User: The target is small ribosomal subunit protein uS17 from the Patescibacteria group.

Target sequence: MSKVSTAATTEQPKIGGRQFNGTVVSDKNDKTIVVKVESIKQHPKYHKRYTVSRRFKVHDEKNEYHVGDKVVFVECRPLSRDKRWRVSHKI

Starting antibody Fv, numbered sequentially along each chain: VH: QVQLVESGGVVVQPGGSLRLSCAASGFTISNHYMHWVRQAPGKGLEWVSLITDNRGETHYSDSVKGRFTISRDNSKNSLYLQMNSLRTEDTALYYCAKLVFFITKDDLEDAWGQGTLVTVSS VL: QSVLTQPPSASGTPGQRVTISCSGSSADILLPFVNWYQHLPGTAPKLLIYSNNYRPSGVPDRFSGSKSGTSASLAISGLQSEDEADYYCAAYLRYGRYVFGGGTKLTVL

Predicted starting complex, target first:
Amino acid sequence: MSKVSTAATTEQPKIGGRQFNGTVVSDKNDKTIVVKVESIKQHPKYHKRYTVSRRFKVHDEKNEYHVGDKVVFVECRPLSRDKRWRVSHKI
Amino acid sequence: QVQLVESGGVVVQPGGSLRLSCAASGFTISNHYMHWVRQAPGKGLEWVSLITDNRGETHYSDSVKGRFTISRDNSKNSLYLQMNSLRTEDTALYYCAKLVFFITKDDLEDAWGQGTLVTVSS
Amino acid sequence: QSVLTQPPSASGTPGQRVTISCSGSSADILLPFVNWYQHLPGTAPKLLIYSNNYRPSGVPDRFSGSKSGTSASLAISGLQSEDEADYYCAAYLRYGRYVFGGGTKLTVL
């Protein structure tokens, strides 16, 4: 008796835009956190792996996320300001 | 050398209690999310619980919530699982683990113990 | 039942490419980043892929991962007899929970 479902027949609603995960490194500003996202790169000639990081300003409407939290955040469209990311959830 | 060693698995009766221990060496457990994962005989891997890094937040699978408590002792670099109101379906090999969730420079490798066997039987 | 659904078995012959799927059973699962584990009975699970498509040091490049929407896939190219094992996807869910898929037993024929 297989528990395997056939291939998903109905596409679930997609979260709009890109999503990232990272660690909150600043929560000092009202409704805004800074999240550090790390990626692995490989040197094209020597094949050595190394880590690079990028920081994102992410909207936190309720000021509920704090330095050290691990979060998933998503791109959002309706902002008329410089912020284009909002927290999806904490891990 | 990173190492996790579980202990405390024994045969115990339904309704009983048991505390599992996991001694860590080669890294500081309070800097990482630490997990318990179990595998019942003939079944797949099941996540049981985690405790976050220095903030110490705890989370549980629905199957154990209210019965099990994860904790750690930073001075002994050790992780614990207090298991109460044990049921026969809690019979499993219990692993202590440091699991990679996403990329950080300090957390690129898993660490797993070899597991400790808990048998809940009359 | 696991929130992540995998086929219970898969098979291939040496040299072939095999894929193992992992799909969410609810909308909440489409958010997580997916890890893949190889598990041989009597040993600890081994991480093959993390964060959808990154390969830890020491894992052969014939293992690869991908994710699209609510579905993730592990691909094993150049299948070898030692690849016969159980394979699990795993993901971080909302509210601090982690979950493993039900597992796929891969047989090399």

Advisor: All structures and binding effects here are computed predictions, not experimental measurements.

User: What does heavy-chain Phe101Arg do?

Advisor: Phe101 only grazes target Ile91. With arginine, predicted affinity falls. No reliable pose emerges, so contacts cannot explain the loss, and the starting design stays.

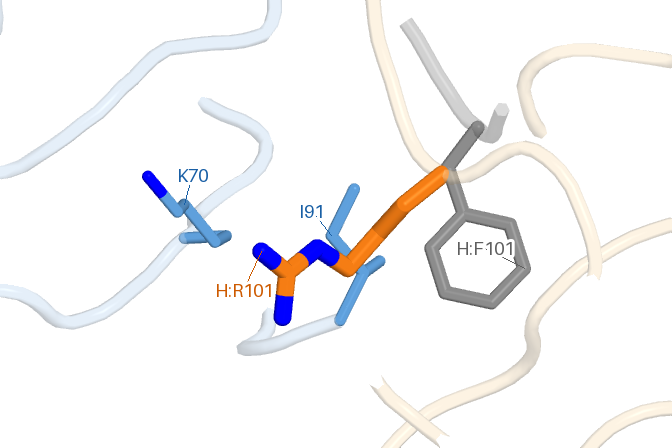
Heavy-chain Phe101Arg is shown near target Lys70 and Ile91, with the old side chain gray, the new one orange and target residues blue. Dashes in these pictures mark polar contacts in a single prediction; some don't hold up in repeat predictions, and the text doesn't count them.

User: What about light-chain Phe33Pro with Ser57Ile?

Advisor: Phe33 rests against target Gln19, Phe20, Asn21 and Val72, while Ser57 just reaches target Arg49. The modelled interaction gets weaker, and the pose is uncertain. Losing the ring's broad packing is a plausible cause, but the two changes cannot be separated.

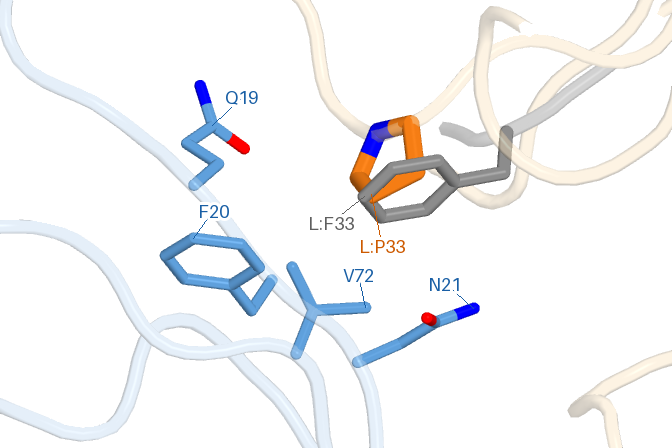
Light-chain Phe33Pro is shown with target Gln19, Phe20, Asn21 and Val72.

User: And heavy-chain Phe102Met?

Advisor: Phe102, in CDR-H3, lies against target Asn21, Gly22, Lys70 and Ile91. Predicted affinity rises, making this the best design so far. Methionine keeps all of those contacts except Ile91, and light-chain Tyr50 eases off target Ile40. A flexible side chain may fit this strand surface better than a rigid ring.

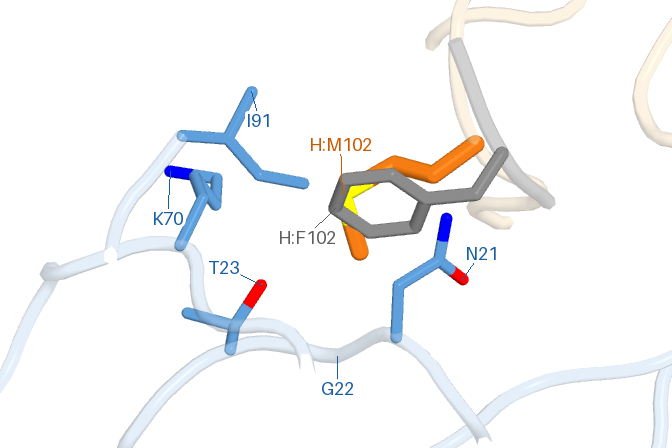
Heavy-chain Phe102Met is shown with target Asn21, Gly22, Thr23, Lys70 and Ile91.

User: What happens on adding light-chain Tyr92His and Tyr95Glu?

Advisor: In CDR-L3, Tyr92 touches target Ile91, and Tyr95 has no lasting contact. The pair is predicted to stabilize the complex, and both carry forward. His92 still meets Ile91, Glu95 stays free of the target, and light-chain Pro32 now touches target Val72. The loops may settle differently, though neither change can be credited alone.

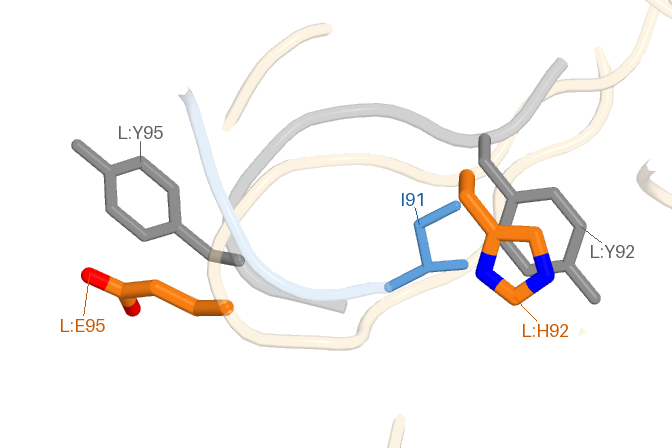
Light-chain Tyr92His and Tyr95Glu are shown with target Ile91.

User: How does heavy-chain Lys105Pro fare?

Advisor: Lys105 touches target Thr51, and its backbone hydrogen-bonds to target Glu38. This variant scores below the best design so far. Proline rests on Glu38 without the hydrogen bond, probably because it has no backbone NH to donate. Light-chain Pro32 also loses its contact with target Val72.

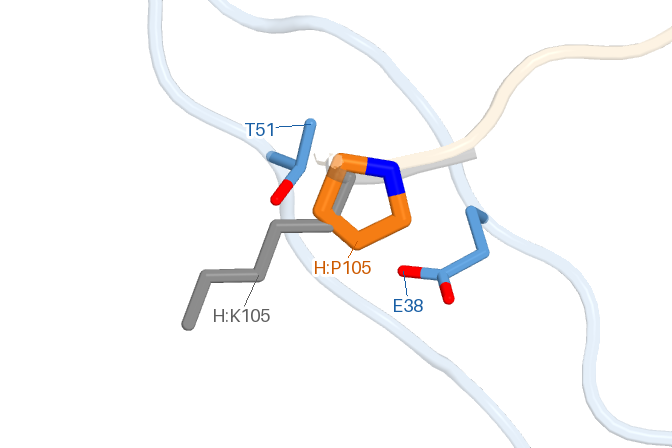
Heavy-chain Lys105Pro is shown with target Glu38 and Thr51.

User: What about heavy-chain Arg55Gly with Leu108Phe?

Advisor: Arg55 touches target His66 and forms a salt bridge with target Asp69, while Leu108 brushes target Ile40. Predicted affinity decreases sharply. Phe108 packs against Ile40, but Gly55 makes no stable contact, and the bridge from heavy-chain Asp53 to target Lys70 also disappears. The lost CDR-H2 charge pairs likely outweigh any added packing, although Phe108 could share the blame.

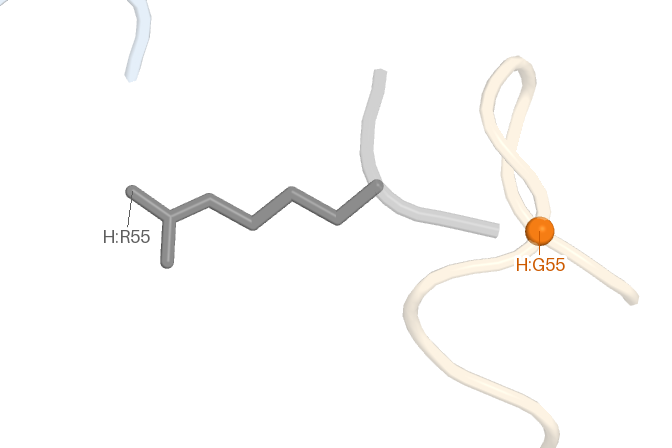
Heavy-chain Arg55Gly is shown with the old binder overlaid on the new pose and no target residue near enough to draw.

User: And light-chain Phe33Arg with Tyr54Arg?

Advisor: Phe33 covers target Gln19, Phe20, Asn21 and Val72, and Tyr54 leans on target Ile40. The modelled interaction gets much weaker, with no dependable pose. Putting charges where aromatic rings cover partly nonpolar surface is probably costly.

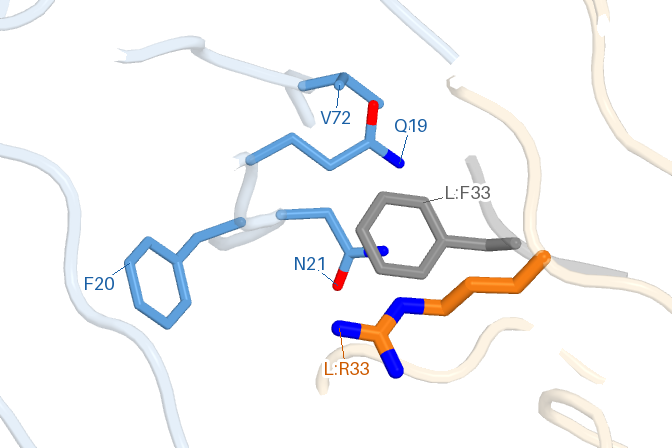
Light-chain Phe33Arg is shown with target Gln19, Phe20, Asn21 and Val72.

User: What does heavy-chain Asn54Val do?

Advisor: Asn54, in CDR-H2, makes no persistent target contact. Predicted affinity is essentially unchanged. Valine makes none either, which likely explains the indifference, and the change is not kept.

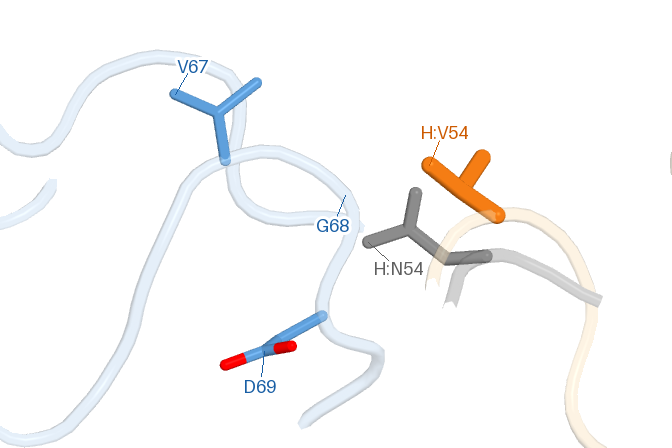
Heavy-chain Asn54Val is shown with target Val67, Gly68 and Asp69.

User: How about light-chain Phe33His with Arg94Ser?

Advisor: Phe33 sits on the target patch around Phe20 and Val72. Arg94 hydrogen-bonds to target Ser88, including its backbone, and touches target His89. Predicted affinity falls steeply. His33 hydrogen-bonds to and packs against target Asn21 but leaves the rest of the patch, and Ser94 keeps only His89. The new polar bonds apparently cannot repay the combined losses.

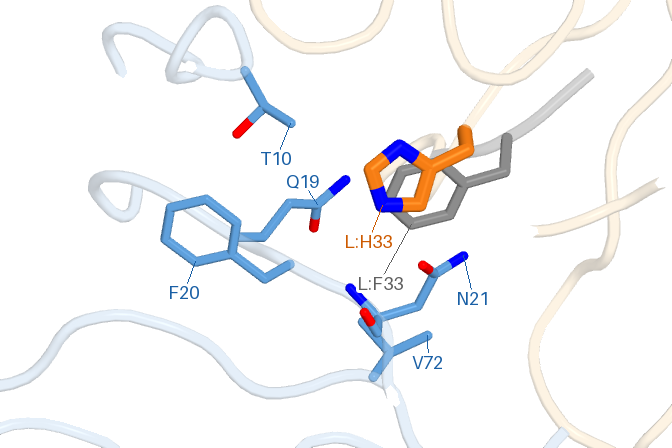
Light-chain Phe33His is shown with target Thr10, Gln19, Phe20, Asn21 and Val72.

User: What about heavy-chain Ile103Leu?

Advisor: Ile103, in CDR-H3, lies along the target strand at Glu38, Ser39 and Ile40. The change is predicted to destabilize the complex greatly. Leucine retains only Ile40. Since the two side chains are alike in size and hydrophobicity, isoleucine's branch next to the backbone probably matters for the fit.

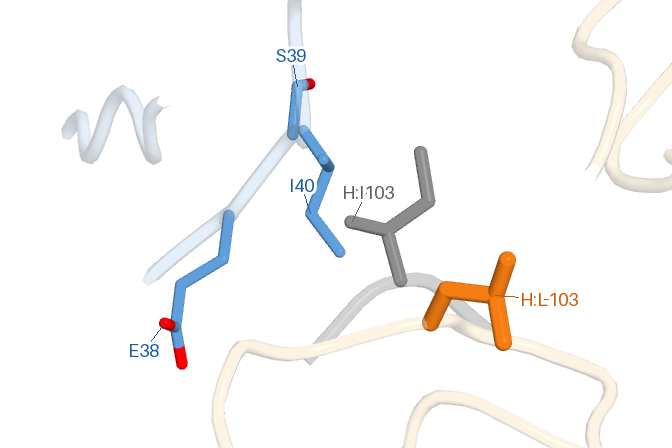
Heavy-chain Ile103Leu is shown with target Glu38, Ser39 and Ile40.

User: And heavy-chain Tyr33Phe with Ile103Met?

Advisor: Tyr33, in CDR-H1, packs against target Lys70 and Ile91 and hydrogen-bonds to the Ile91 backbone. Ile103 spans target Glu38 to Ile40. The variant scores far below the best design so far. Phenylalanine keeps the packing but lacks the hydroxyl for that bond. Methionine keeps Ser39 and Ile40, while heavy-chain Thr104 picks up Glu38. Either change could be responsible.

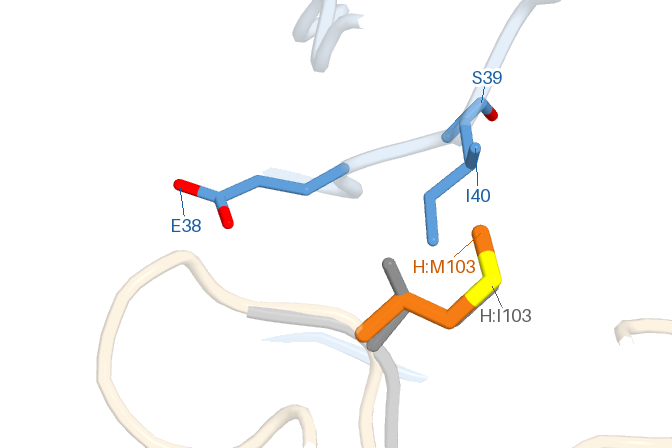
Heavy-chain Ile103Met is shown with target Glu38, Ser39 and Ile40.

User: What does heavy-chain Ile103Ser do?

Advisor: Ile103 again starts against target Glu38, Ser39 and Ile40. The modelled interaction gets far weaker. Serine only skims Glu38 and Ile40, and seems too small and polar to cover this strand.

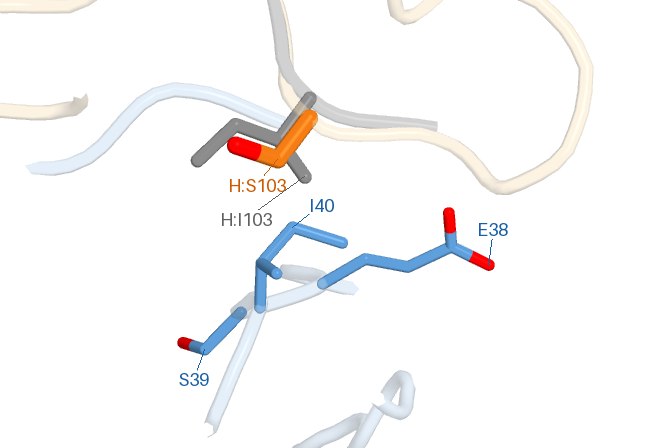
Heavy-chain Ile103Ser is shown with target Glu38, Ser39 and Ile40.

User: How do light-chain Tyr50Val and Leu93Asp fare together?

Advisor: Framework Tyr50 grazes target Ile40, and Leu93 in CDR-L3 grazes target His89. Predicted affinity increases, so both join the best design so far. Val50 has no stable contact, and Asp93 still only brushes His89. Elsewhere, light-chain Pro32 gains packing on target Gln19, and light-chain Tyr54 gains a hydrogen bond to target Arg49. The benefit may come through these neighbors, and it cannot be assigned to one change.

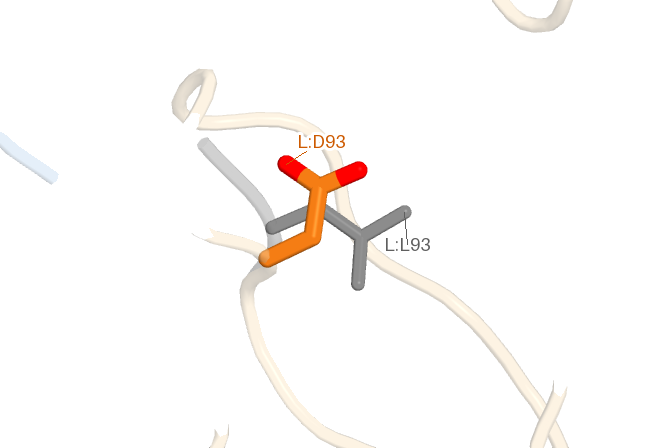
Light-chain Leu93Asp is shown with no target residue near enough to draw.

User: What about light-chain Leu30Ile with Arg94Lys?

Advisor: Leu30 has no lasting target contact, while Arg94 hydrogen-bonds to target Ser88 and touches target His89. The variant scores about level with the best design so far and is not kept. Ile30 remains uninvolved, Lys94 keeps His89 without the hydrogen bond, and heavy-chain Arg55 gains contact with target Gly68. The Ser88 bond may be dispensable when a long, positive side chain remains.

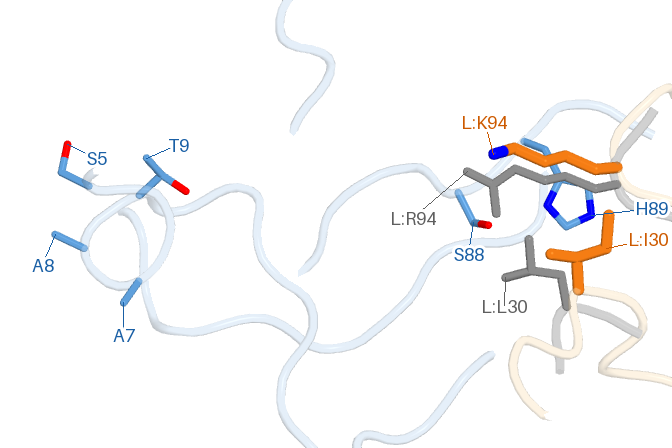
Light-chain Arg94Lys and Leu30Ile are shown with target residues including Ser88 and His89.

User: And light-chain Phe33Tyr?

Advisor: Phe33 contacts target Gln19, Phe20, Asn21 and Val72. With tyrosine, predicted affinity decreases. The new residue hydrogen-bonds to the Gln19 backbone and keeps Phe20 and Asn21, but no longer packs against Gln19 or Val72. Accommodating the hydroxyl may shift the ring off nonpolar surface worth more than the bond.

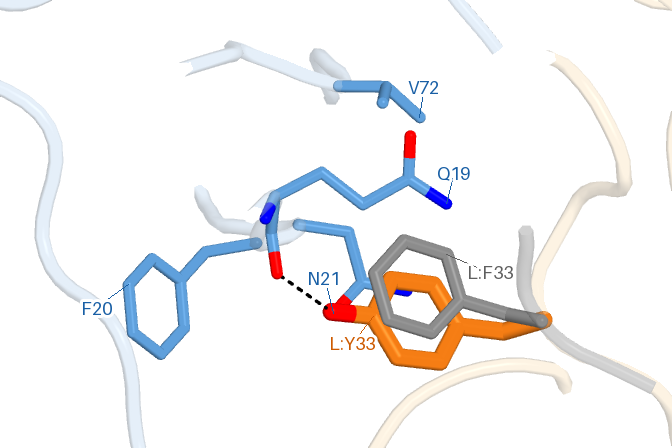
Light-chain Phe33Tyr is shown with target Gln19, Phe20, Asn21 and Val72.

User: What happens with heavy-chain Tyr33His and Phe101Trp?

Advisor: At this stage both original rings pack against target Lys70 and Ile91, and Tyr33 also bonds to the Ile91 backbone. The pair is predicted to destabilize the complex. Trp101 preserves its contacts, whereas His33 scarcely reaches Ile91. That points to the shorter histidine, without proving it.

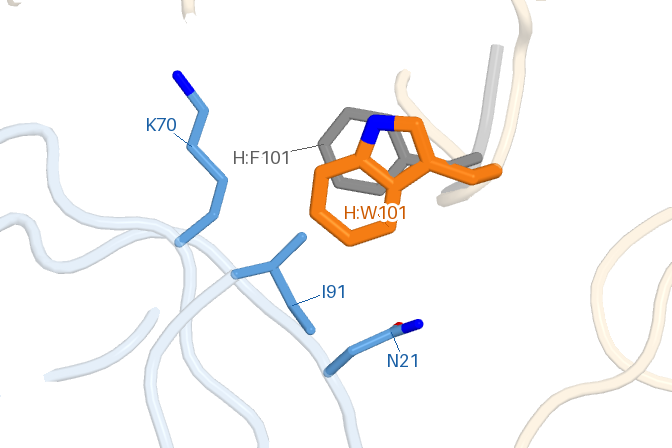
Heavy-chain Phe101Trp is shown with target Asn21, Lys70 and Ile91.

User: How about heavy-chain Met102Asp with light-chain Ile29Glu?

Advisor: Met102 lies against target Asn21, Gly22 and Lys70, and Ile29 has no persistent target contact. Predicted affinity falls by a wide margin. Asp102 keeps only Asn21, Glu29 stays off the target, and heavy-chain Asp53 loses its bridge to Lys70. A short, charged side chain probably cannot replace methionine's packing even near a lysine, though Glu29 might also disturb its own loop.

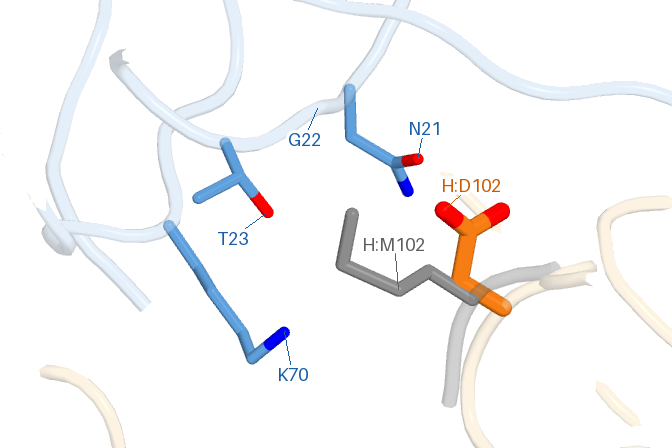
Heavy-chain Met102Asp is shown with target Asn21, Gly22, Thr23 and Lys70.

User: Which design is best overall?

Advisor: It combines heavy-chain Phe102Met with light-chain Tyr50Val, Tyr92His, Leu93Asp and Tyr95Glu. Its modelled interaction is much stronger than the starting design's, and its interface is predicted with confidence.

Final sequence: VH: QVQLVESGGVVVQPGGSLRLSCAASGFTISNHYMHWVRQAPGKGLEWVSLITDNRGETHYSDSVKGRFTISRDNSKNSLYLQMNSLRTEDTALYYCAKLVFMITKDDLEDAWGQGTLVTVSS VL: QSVLTQPPSASGTPGQRVTISCSGSSADILLPFVNWYQHLPGTAPKLLIVSNNYRPSGVPDRFSGSKSGTSASLAISGLQSEDEADYYCAAHDREGRYVFGGGTKLTVL

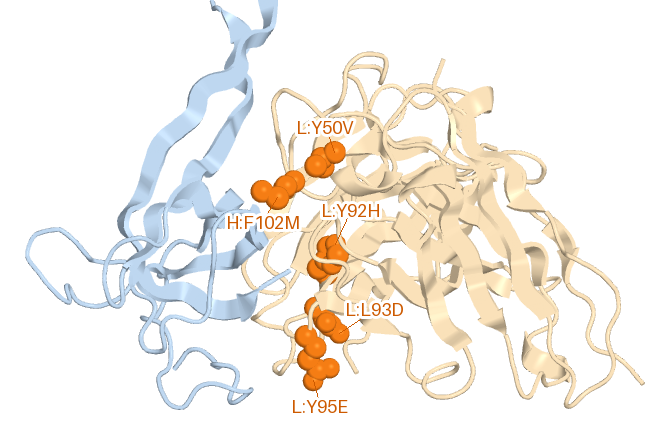
The whole final complex is shown with the target pale blue, the binder pale orange and side chains that differ from the start as orange spheres.

User: What does this target want from a binder?

Advisor: The predictions favor closely fitted nonpolar side chains on the target's strands. The clearest cases are heavy-chain Ile103 against target Ser39 and Ile40, light-chain Phe33 across target Gln19, Phe20, Asn21 and Val72, and a flexible heavy-chain Met102 over target Asn21, Gly22 and Lys70.

They also favor keeping heavy-chain Tyr33 and Phe101 against target Lys70 and Ile91, and a backbone at heavy-chain 105 that can bond to target Glu38. Heavy-chain Asp53, Arg55 and Glu57 supply complementary charges for target Lys70, Asp69 and Lys90, respectively, though no variant tests these alone.

The changes to avoid are those that reshape heavy-chain Ile103, trade light-chain Phe33's packing for hydrogen bonds, put charge at heavy-chain 101 or 102, or place proline at heavy-chain 105. Room for predicted gains appears instead at the light-chain rim, around positions 50, 92, 93 and 95.